User: What surface does this nanobody cover on its target, a helix-turn-helix protein from Streptomyces?

Target: MGDQVWEDGDMRAEKPRSYVIEGQWPYAVLDEEAPVAAHYGQEVALRVAEAMKLRGLTQEALARRADLGQVTISRVLQGEVYPDLVTLAKLEQALRADVYPTGLYRVHE

Starting nanobody: QVQLVESGGGLVQPGRSLRLSCAASGYTDRIYYRAWYRQAPGKQRELVASIFISEGTEYADSVKGRFTISRDNGKNTVYLQMNSLKPEDTAVYYCNVIAGDYWGQGTQVTVSS

A model of the two together, with the target as the first chain:
């Protein structure tokens, strides 16, 4: 029986906004070493924010329309989480807009 | 220090086209999100078109199908091609290459008979 190796190490990237080196999330420059997922989180936040402006929606109104918690919307916008597939699908349906940034990986290769 | 210069505005008749340019210098070569806004007299500034880091684009409903946003990263320039212009497109047009808090003088577009 050897010493315990921790399996609960941080296998996931830090929260998206933690990679900001310049500017204010989501309108910011991310660390060159940021994982591609952080860039996806950033563009999701940008797309949600823009769609809200175009539709005249508050976070509260969007949350009701998408059947999501307002805290969930806030965390996506603030870069506190990597949104999951269910959250993305609900946001796209409620906003009637593409939120998933198809092809973003090509910019970060 | 960021400098944004919008150009290409003017007085045109309805149905005509204009192409706006926004050249950026300094810091903005690191910021990929860019957008055009417009403000008509007595109205609030409104988002017109965006180009995202992925090169995806989005448009306000009032301009969709008529306006096209594009960029040339080699020249650090964003364009707005405006076709089939209408009197309600009359406004000062601003580009945005930083977090929405910085506004230059813009370029005037006037669509009138």

Model: It covers a helical face where the target's charged E43, R47, E50 and K53 mingle with greasy L46 and L54, with L104 and a loop bearing E22, Y27 and V29 nearby. Numbering runs sequentially along each chain, without an antibody scheme. All structures and outcomes here come from models, and none has been checked by experiment.

User: Taking each binder mutation against the best design so far, does S54N weaken or strengthen the grip?

Model: It greatly weakens the predicted grip. In CDR2, the binder's serine hydrogen-bonds to target E43 and R47, bonds to E43 through its backbone too, and rests against target L104. Asparagine yields no reliable pose, perhaps because its amide is too large here.

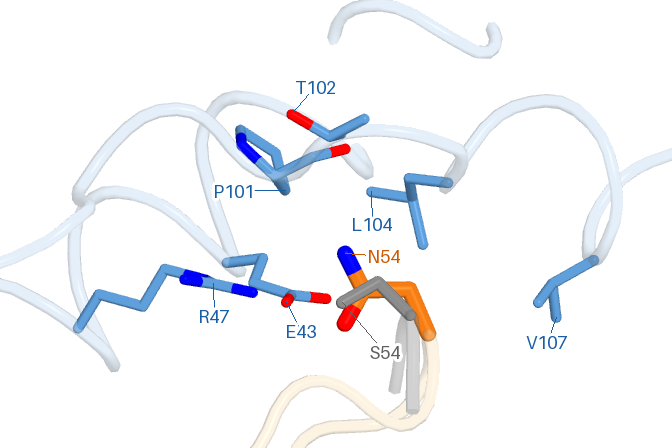
S54N near target E43, R47 and L104, with the old side chain gray, the new one orange and target residues blue. Dashes in these pictures mark polar contacts in a single prediction; the text follows the consensus of the predictions, so the two can differ.

User: What does S54L do to affinity?

Model: It lowers predicted affinity. Leucine touches target G103 and V107 but loses serine's hydrogen bonds. The binder shifts, gaining a salt bridge from its R34 to target E43 while its Y33 and S50 lose their contacts. Greasy packing seems a poor substitute for the hydroxyl.

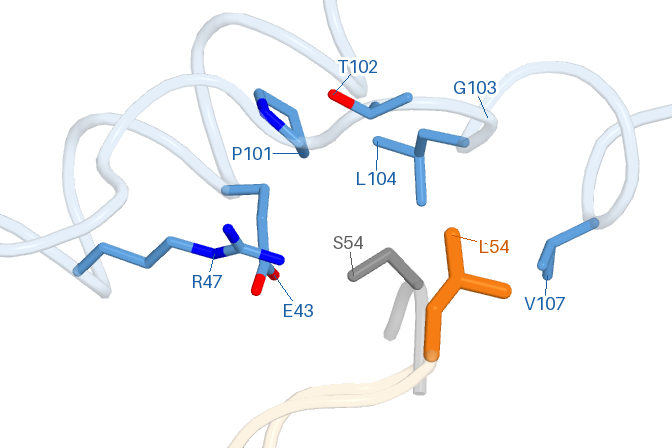
S54L with target E43, R47, G103 and V107.

User: With F52K, would the complex be more or less stable?

Model: Much less stable, the model predicts. This CDR2 phenylalanine lies across target E43, L46, R47 and E50, and lysine gives no dependable pose. Despite their charged tips, those side chains probably offer a greasy bed that suits a flat ring.

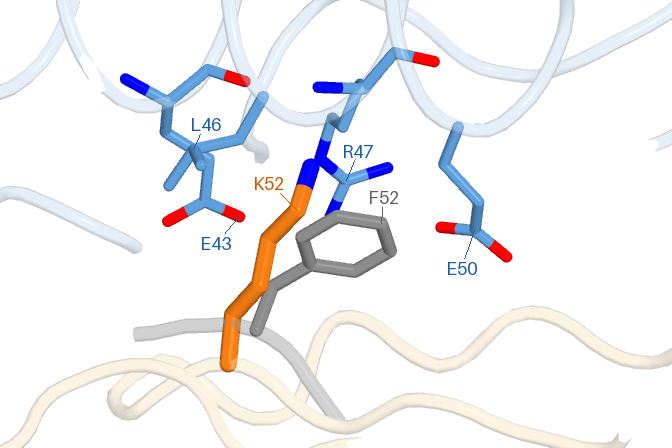
F52K with target E43, L46, R47 and E50.

User: How does I53Y affect the grip?

Model: The computed grip is far weaker. The CDR2 isoleucine leans on target L104, and its backbone bonds to target E43. Tyrosine leaves the binder's placement uncertain, possibly because the ring needs more room.

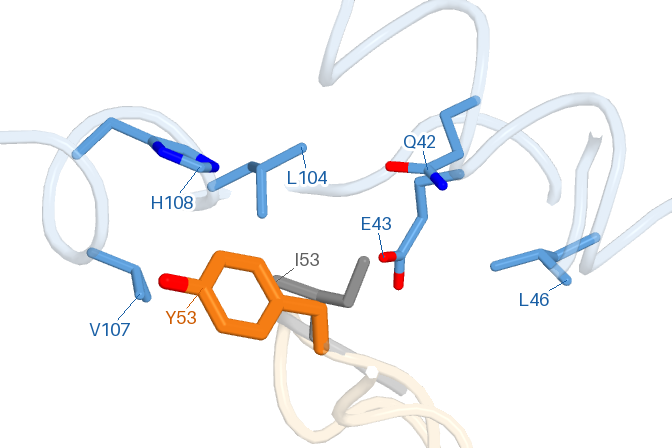
I53Y with target E43, L46 and L104.

User: And affinity with F52L?

Model: Predicted affinity falls sharply. No convincing pose remains to replace the ring's contacts along the target helix. Leucine is hydrophobic too, so breadth or flatness probably matters as well.

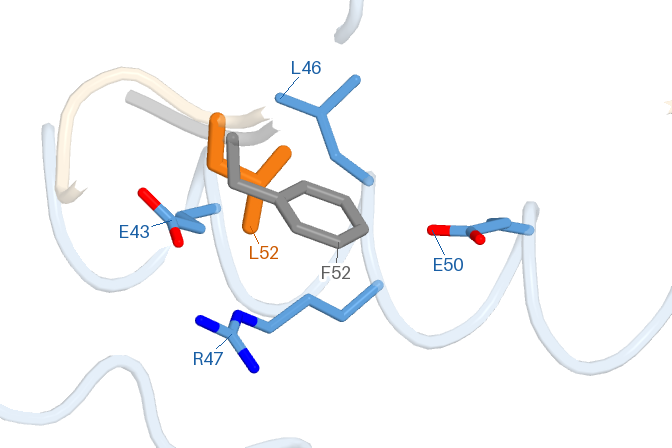
F52L beside target E43, L46, R47 and E50.

User: Would G56D make the complex more or less stable?

Model: Far less stable, by prediction. This CDR2 glycine only grazes target R47. Aspartate could in principle pair with that arginine, but no trustworthy pose emerges. The loop may need glycine's small size or backbone freedom.

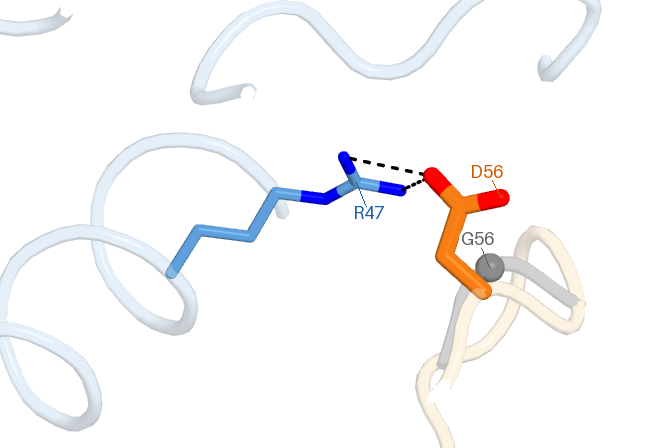
G56D next to target R47.

User: Does Y33M loosen or tighten the grip?

Model: It tightens the predicted grip, and this becomes the best design so far. The CDR1 tyrosine sits against target Y27 and L46, whereas methionine makes no persistent target contact. The binder shifts: its R34 forms a salt bridge with target E50 and its E58 reaches target A97, while its Y37 and A99 lose contacts. The flexible side chain may allow better seating, though the contacts alone do not explain the gain.

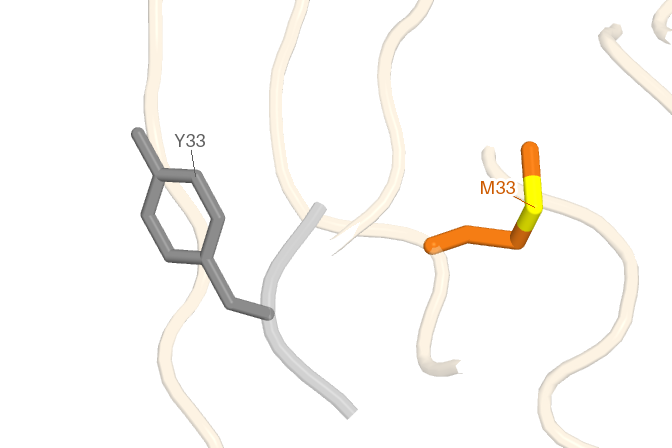
Y33M, with no target residue near enough to be drawn.

User: With M33 in place, what does E58R do to affinity?

Model: It lowers computed affinity a great deal. The CDR2 glutamate touches target A97 and hydrogen-bonds to the backbone of target D98. Arginine trades these for a salt bridge with target E50, but the pose moves and binder S54 loses its backbone bond to target E43. The new charge pair apparently cannot repay the disturbance.

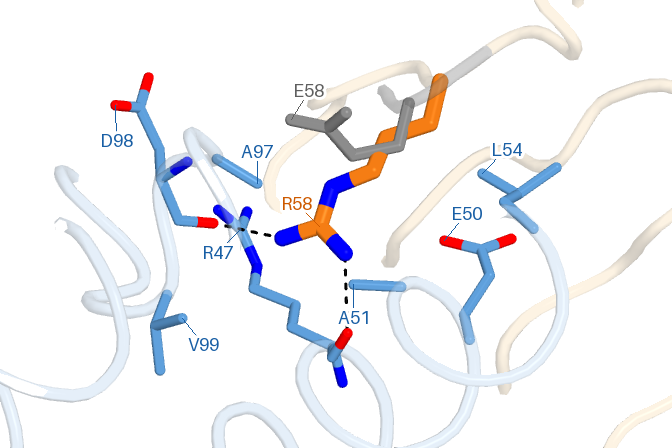
E58R with target E50, A97 and D98.

User: Is the complex more or less stable with F52D?

Model: It is predicted to be much less stable, with no credible pose. Aspartate removes the ring's broad packing and would put a negative charge between target E43 and E50, which is likely unfavorable.

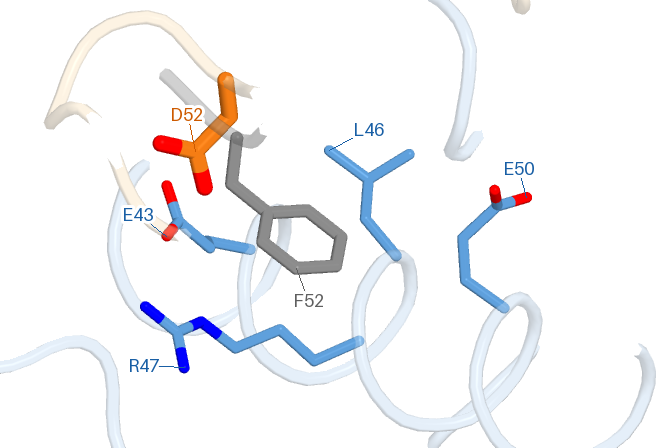
F52D with target E43, L46, R47 and E50.

User: Does S54K weaken or strengthen the grip?

Model: It weakens the modelled grip severely, and the binder finds no clear placement. A long, positive lysine is unlikely to reproduce serine's short bonds to target E43 and R47. Like asparagine and leucine, it may simply be too big.

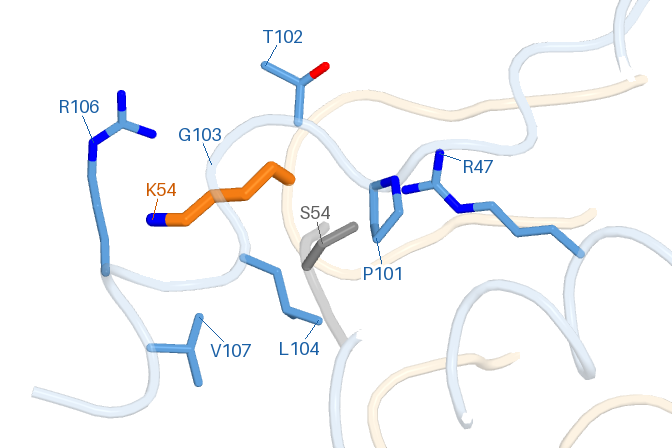
S54K near target R47, L104 and V107.

User: Tell me what I53R does to affinity.

Model: It lowers expected affinity. Arginine still touches target L104, but the backbone bonds from binder positions 53 and 54 to target E43 disappear, although binder Y37 regains a bond to target K53. As with tyrosine, a larger side chain may unsettle the loop.

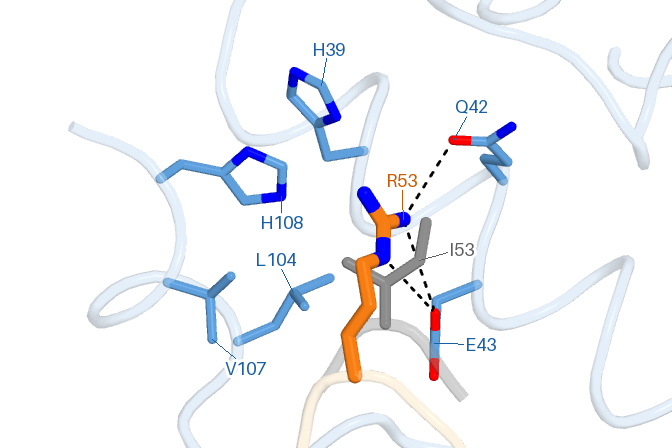
I53R with target Q42, E43 and L104.

User: What happens to the complex's stability with Y59W?

Model: It drops steeply in the prediction, with no reliable pose. This CDR2 tyrosine merely brushes target L54 and R55, so its contacts do not explain the result. Tryptophan might disturb the nanobody's own packing.

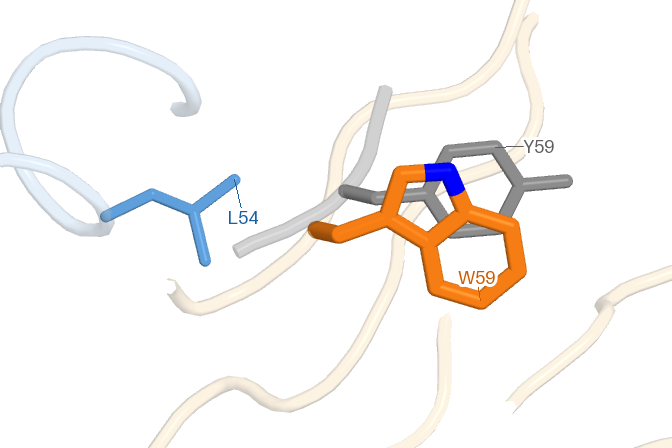
Y59W near target L54.

User: How does the grip respond to F52S?

Model: The predicted grip is much weaker, and the pose is undetermined. Serine helps at binder position 54, but here it presumably covers too little of target E43, L46, R47 and E50 to replace the ring.

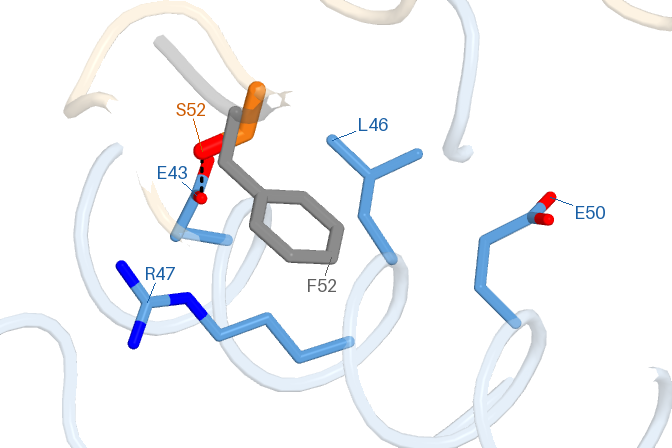
F52S beside target E43, L46, R47 and E50.

User: What does I98N do to affinity?

Model: It raises predicted affinity and joins Y33M in the best design so far. In CDR3, both isoleucine and asparagine touch target Y27, so the gain may be indirect. Binder Y32 now meets that ring and bonds to the backbone of target A28, and binder R30 forms a salt bridge with target E22. Binder R34 loses its bridge to target E50 but also escapes the like charge of target K53, while binder I53 leaves target L104.

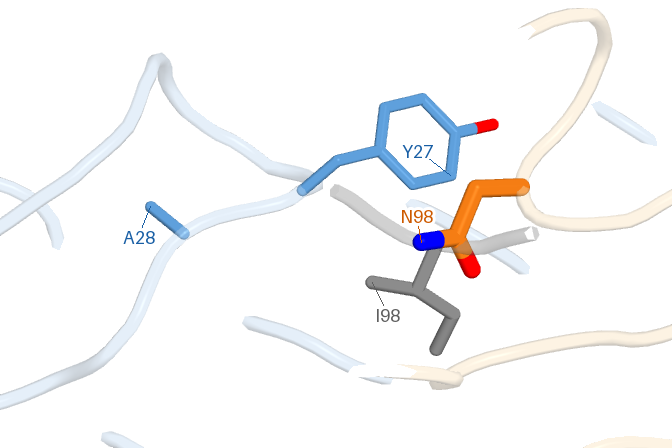
I98N with target Y27 and A28.

User: On that background, is the complex more or less stable with G56F?

Model: Much less stable, as modelled. Where glycine scarcely reaches target R47, phenylalanine presses against it and target D98. However, binder S50 loses its bond to target E50, and binder S54 loses its backbone bond to target E43 and its contact with target L104. Together with aspartate, this suggests a side chain here disrupts the loop.

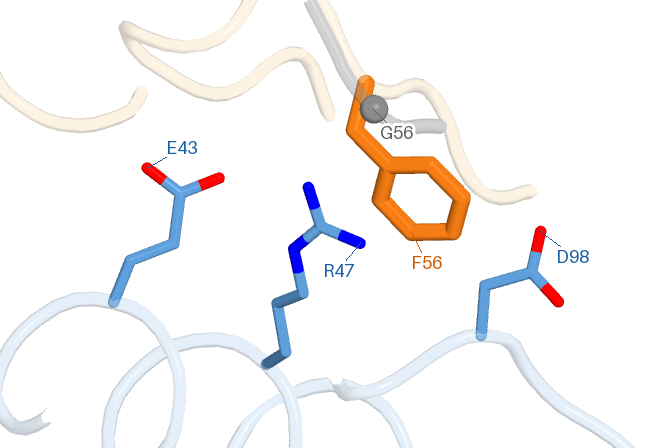
G56F with target E43, R47 and D98.

User: Now that M33 and N98 are present, does F52L weaken or strengthen the grip?

Model: It again weakens the predicted grip greatly. This time there is a pose, in which leucine touches target E43, L46 and R47 but misses E50. Binder S54 also loses its backbone bond to target E43, supporting the idea that the full ring holds CDR2 in place.

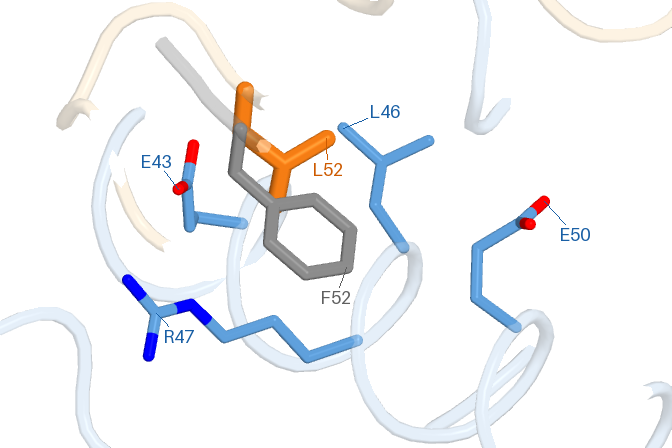
F52L among target E43, L46, R47 and E50.

User: What about M33H and affinity?

Model: Computed affinity is far lower. The binder's methionine by now lies against target Y27 and E50. Histidine adds a hydrogen bond to E50 but gives up Y27, and binder E58 exchanges its contacts with target R47 and A51 for a salt bridge to target R55. A pliable chain seems to fit here better than either ring, histidine or tyrosine.

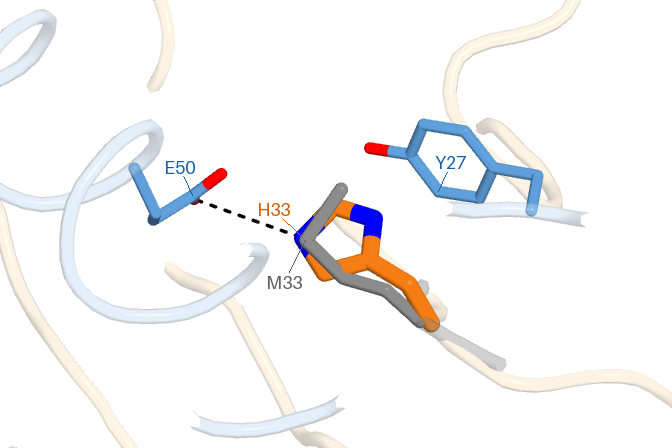
M33H with target Y27 and E50.

User: Would S50R leave the complex more or less stable?

Model: Far less stable, according to the model. This CDR2 serine hydrogen-bonds to target E50, and arginine makes a salt bridge instead. But the binder's framework loses contact: its Y37 no longer bonds to target K53, and its L47 leaves target K53 and L54. The long side chain probably props the surfaces apart.

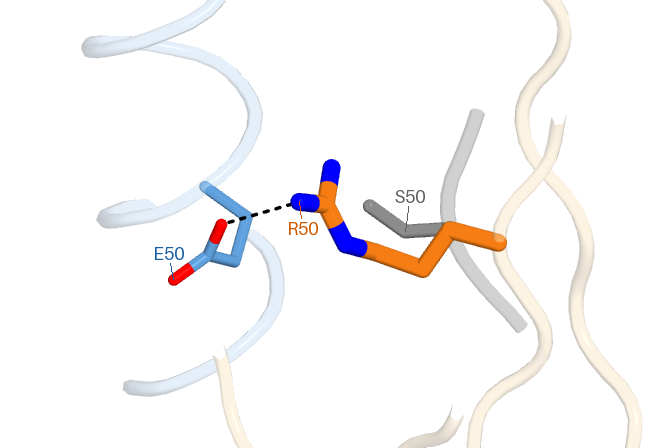
S50R with target E50.

User: Does E58L weaken or strengthen the grip?

Model: It strengthens the predicted grip and is carried forward. The binder's glutamate at this point touches target R47 and A51 and bonds to the backbone of A51. Leucine instead nestles among target E50, A51, L54 and A97, a largely nonpolar patch that plausibly suits it better than glutamate or arginine. Binder L47 and S50 also close onto target E50, and binder D61 gains a salt bridge with target R55.

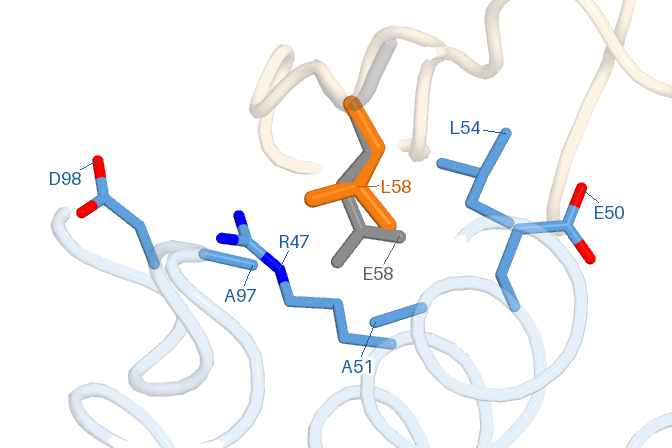
E58L with target E50, A51, L54 and A97.

User: Which design is best overall?

Model: The one combining Y33M, I98N and E58L. It is predicted to bind far better than the starting nanobody, with a confidently modelled interface.

Final nanobody: QVQLVESGGGLVQPGRSLRLSCAASGYTDRIYMRAWYRQAPGKQRELVASIFISEGTLYADSVKGRFTISRDNGKNTVYLQMNSLKPEDTAVYYCNVNAGDYWGQGTQVTVSS

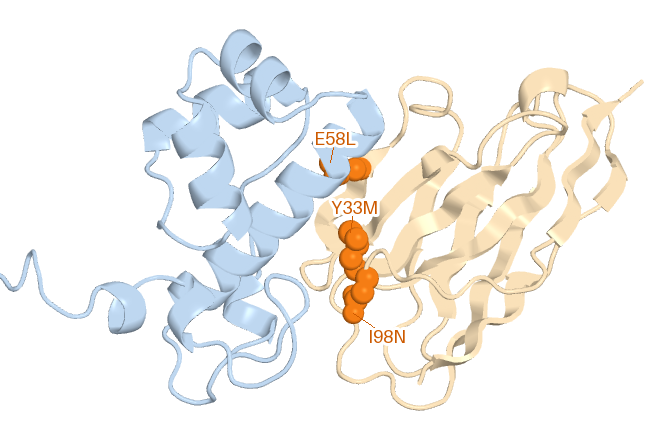
The whole final complex, with the target pale blue, the binder pale orange and the side chains changed by Y33M, E58L and I98N as orange spheres.

User: So what does this target want from a binder?

Model: The predictions favor a CDR2 that fits closely along the helix. That means phenylalanine at binder position 52 across target E43, L46, R47 and E50, with small serines at 50 and 54 bonding to the charged tips. They also favor isoleucine at 53 against target L104, glycine at 56, tyrosine at 59, and leucine at 58 on the patch around target A51, L54 and A97.

Toward target Y27, they favor flexible methionine at binder position 33 and asparagine at 98, with binder Y32 and R30 holding the same target loop. The framework contributes in the model too, through binder Y37 and L47 at target K53 and L54, and binder D61 pairing with target R55 and R96, though these four binder residues and R30 and Y32 aside from it are supported by contacts alone.

The predictions argue against replacing the ring at binder position 52, enlarging 50, 53, 54, 56 or 59, or placing tyrosine or histidine at 33. They also discourage adding long positive side chains just because the target offers glutamates: arginine at binder position 50 or 58 makes its salt bridge, yet costs contacts elsewhere and lowers predicted affinity.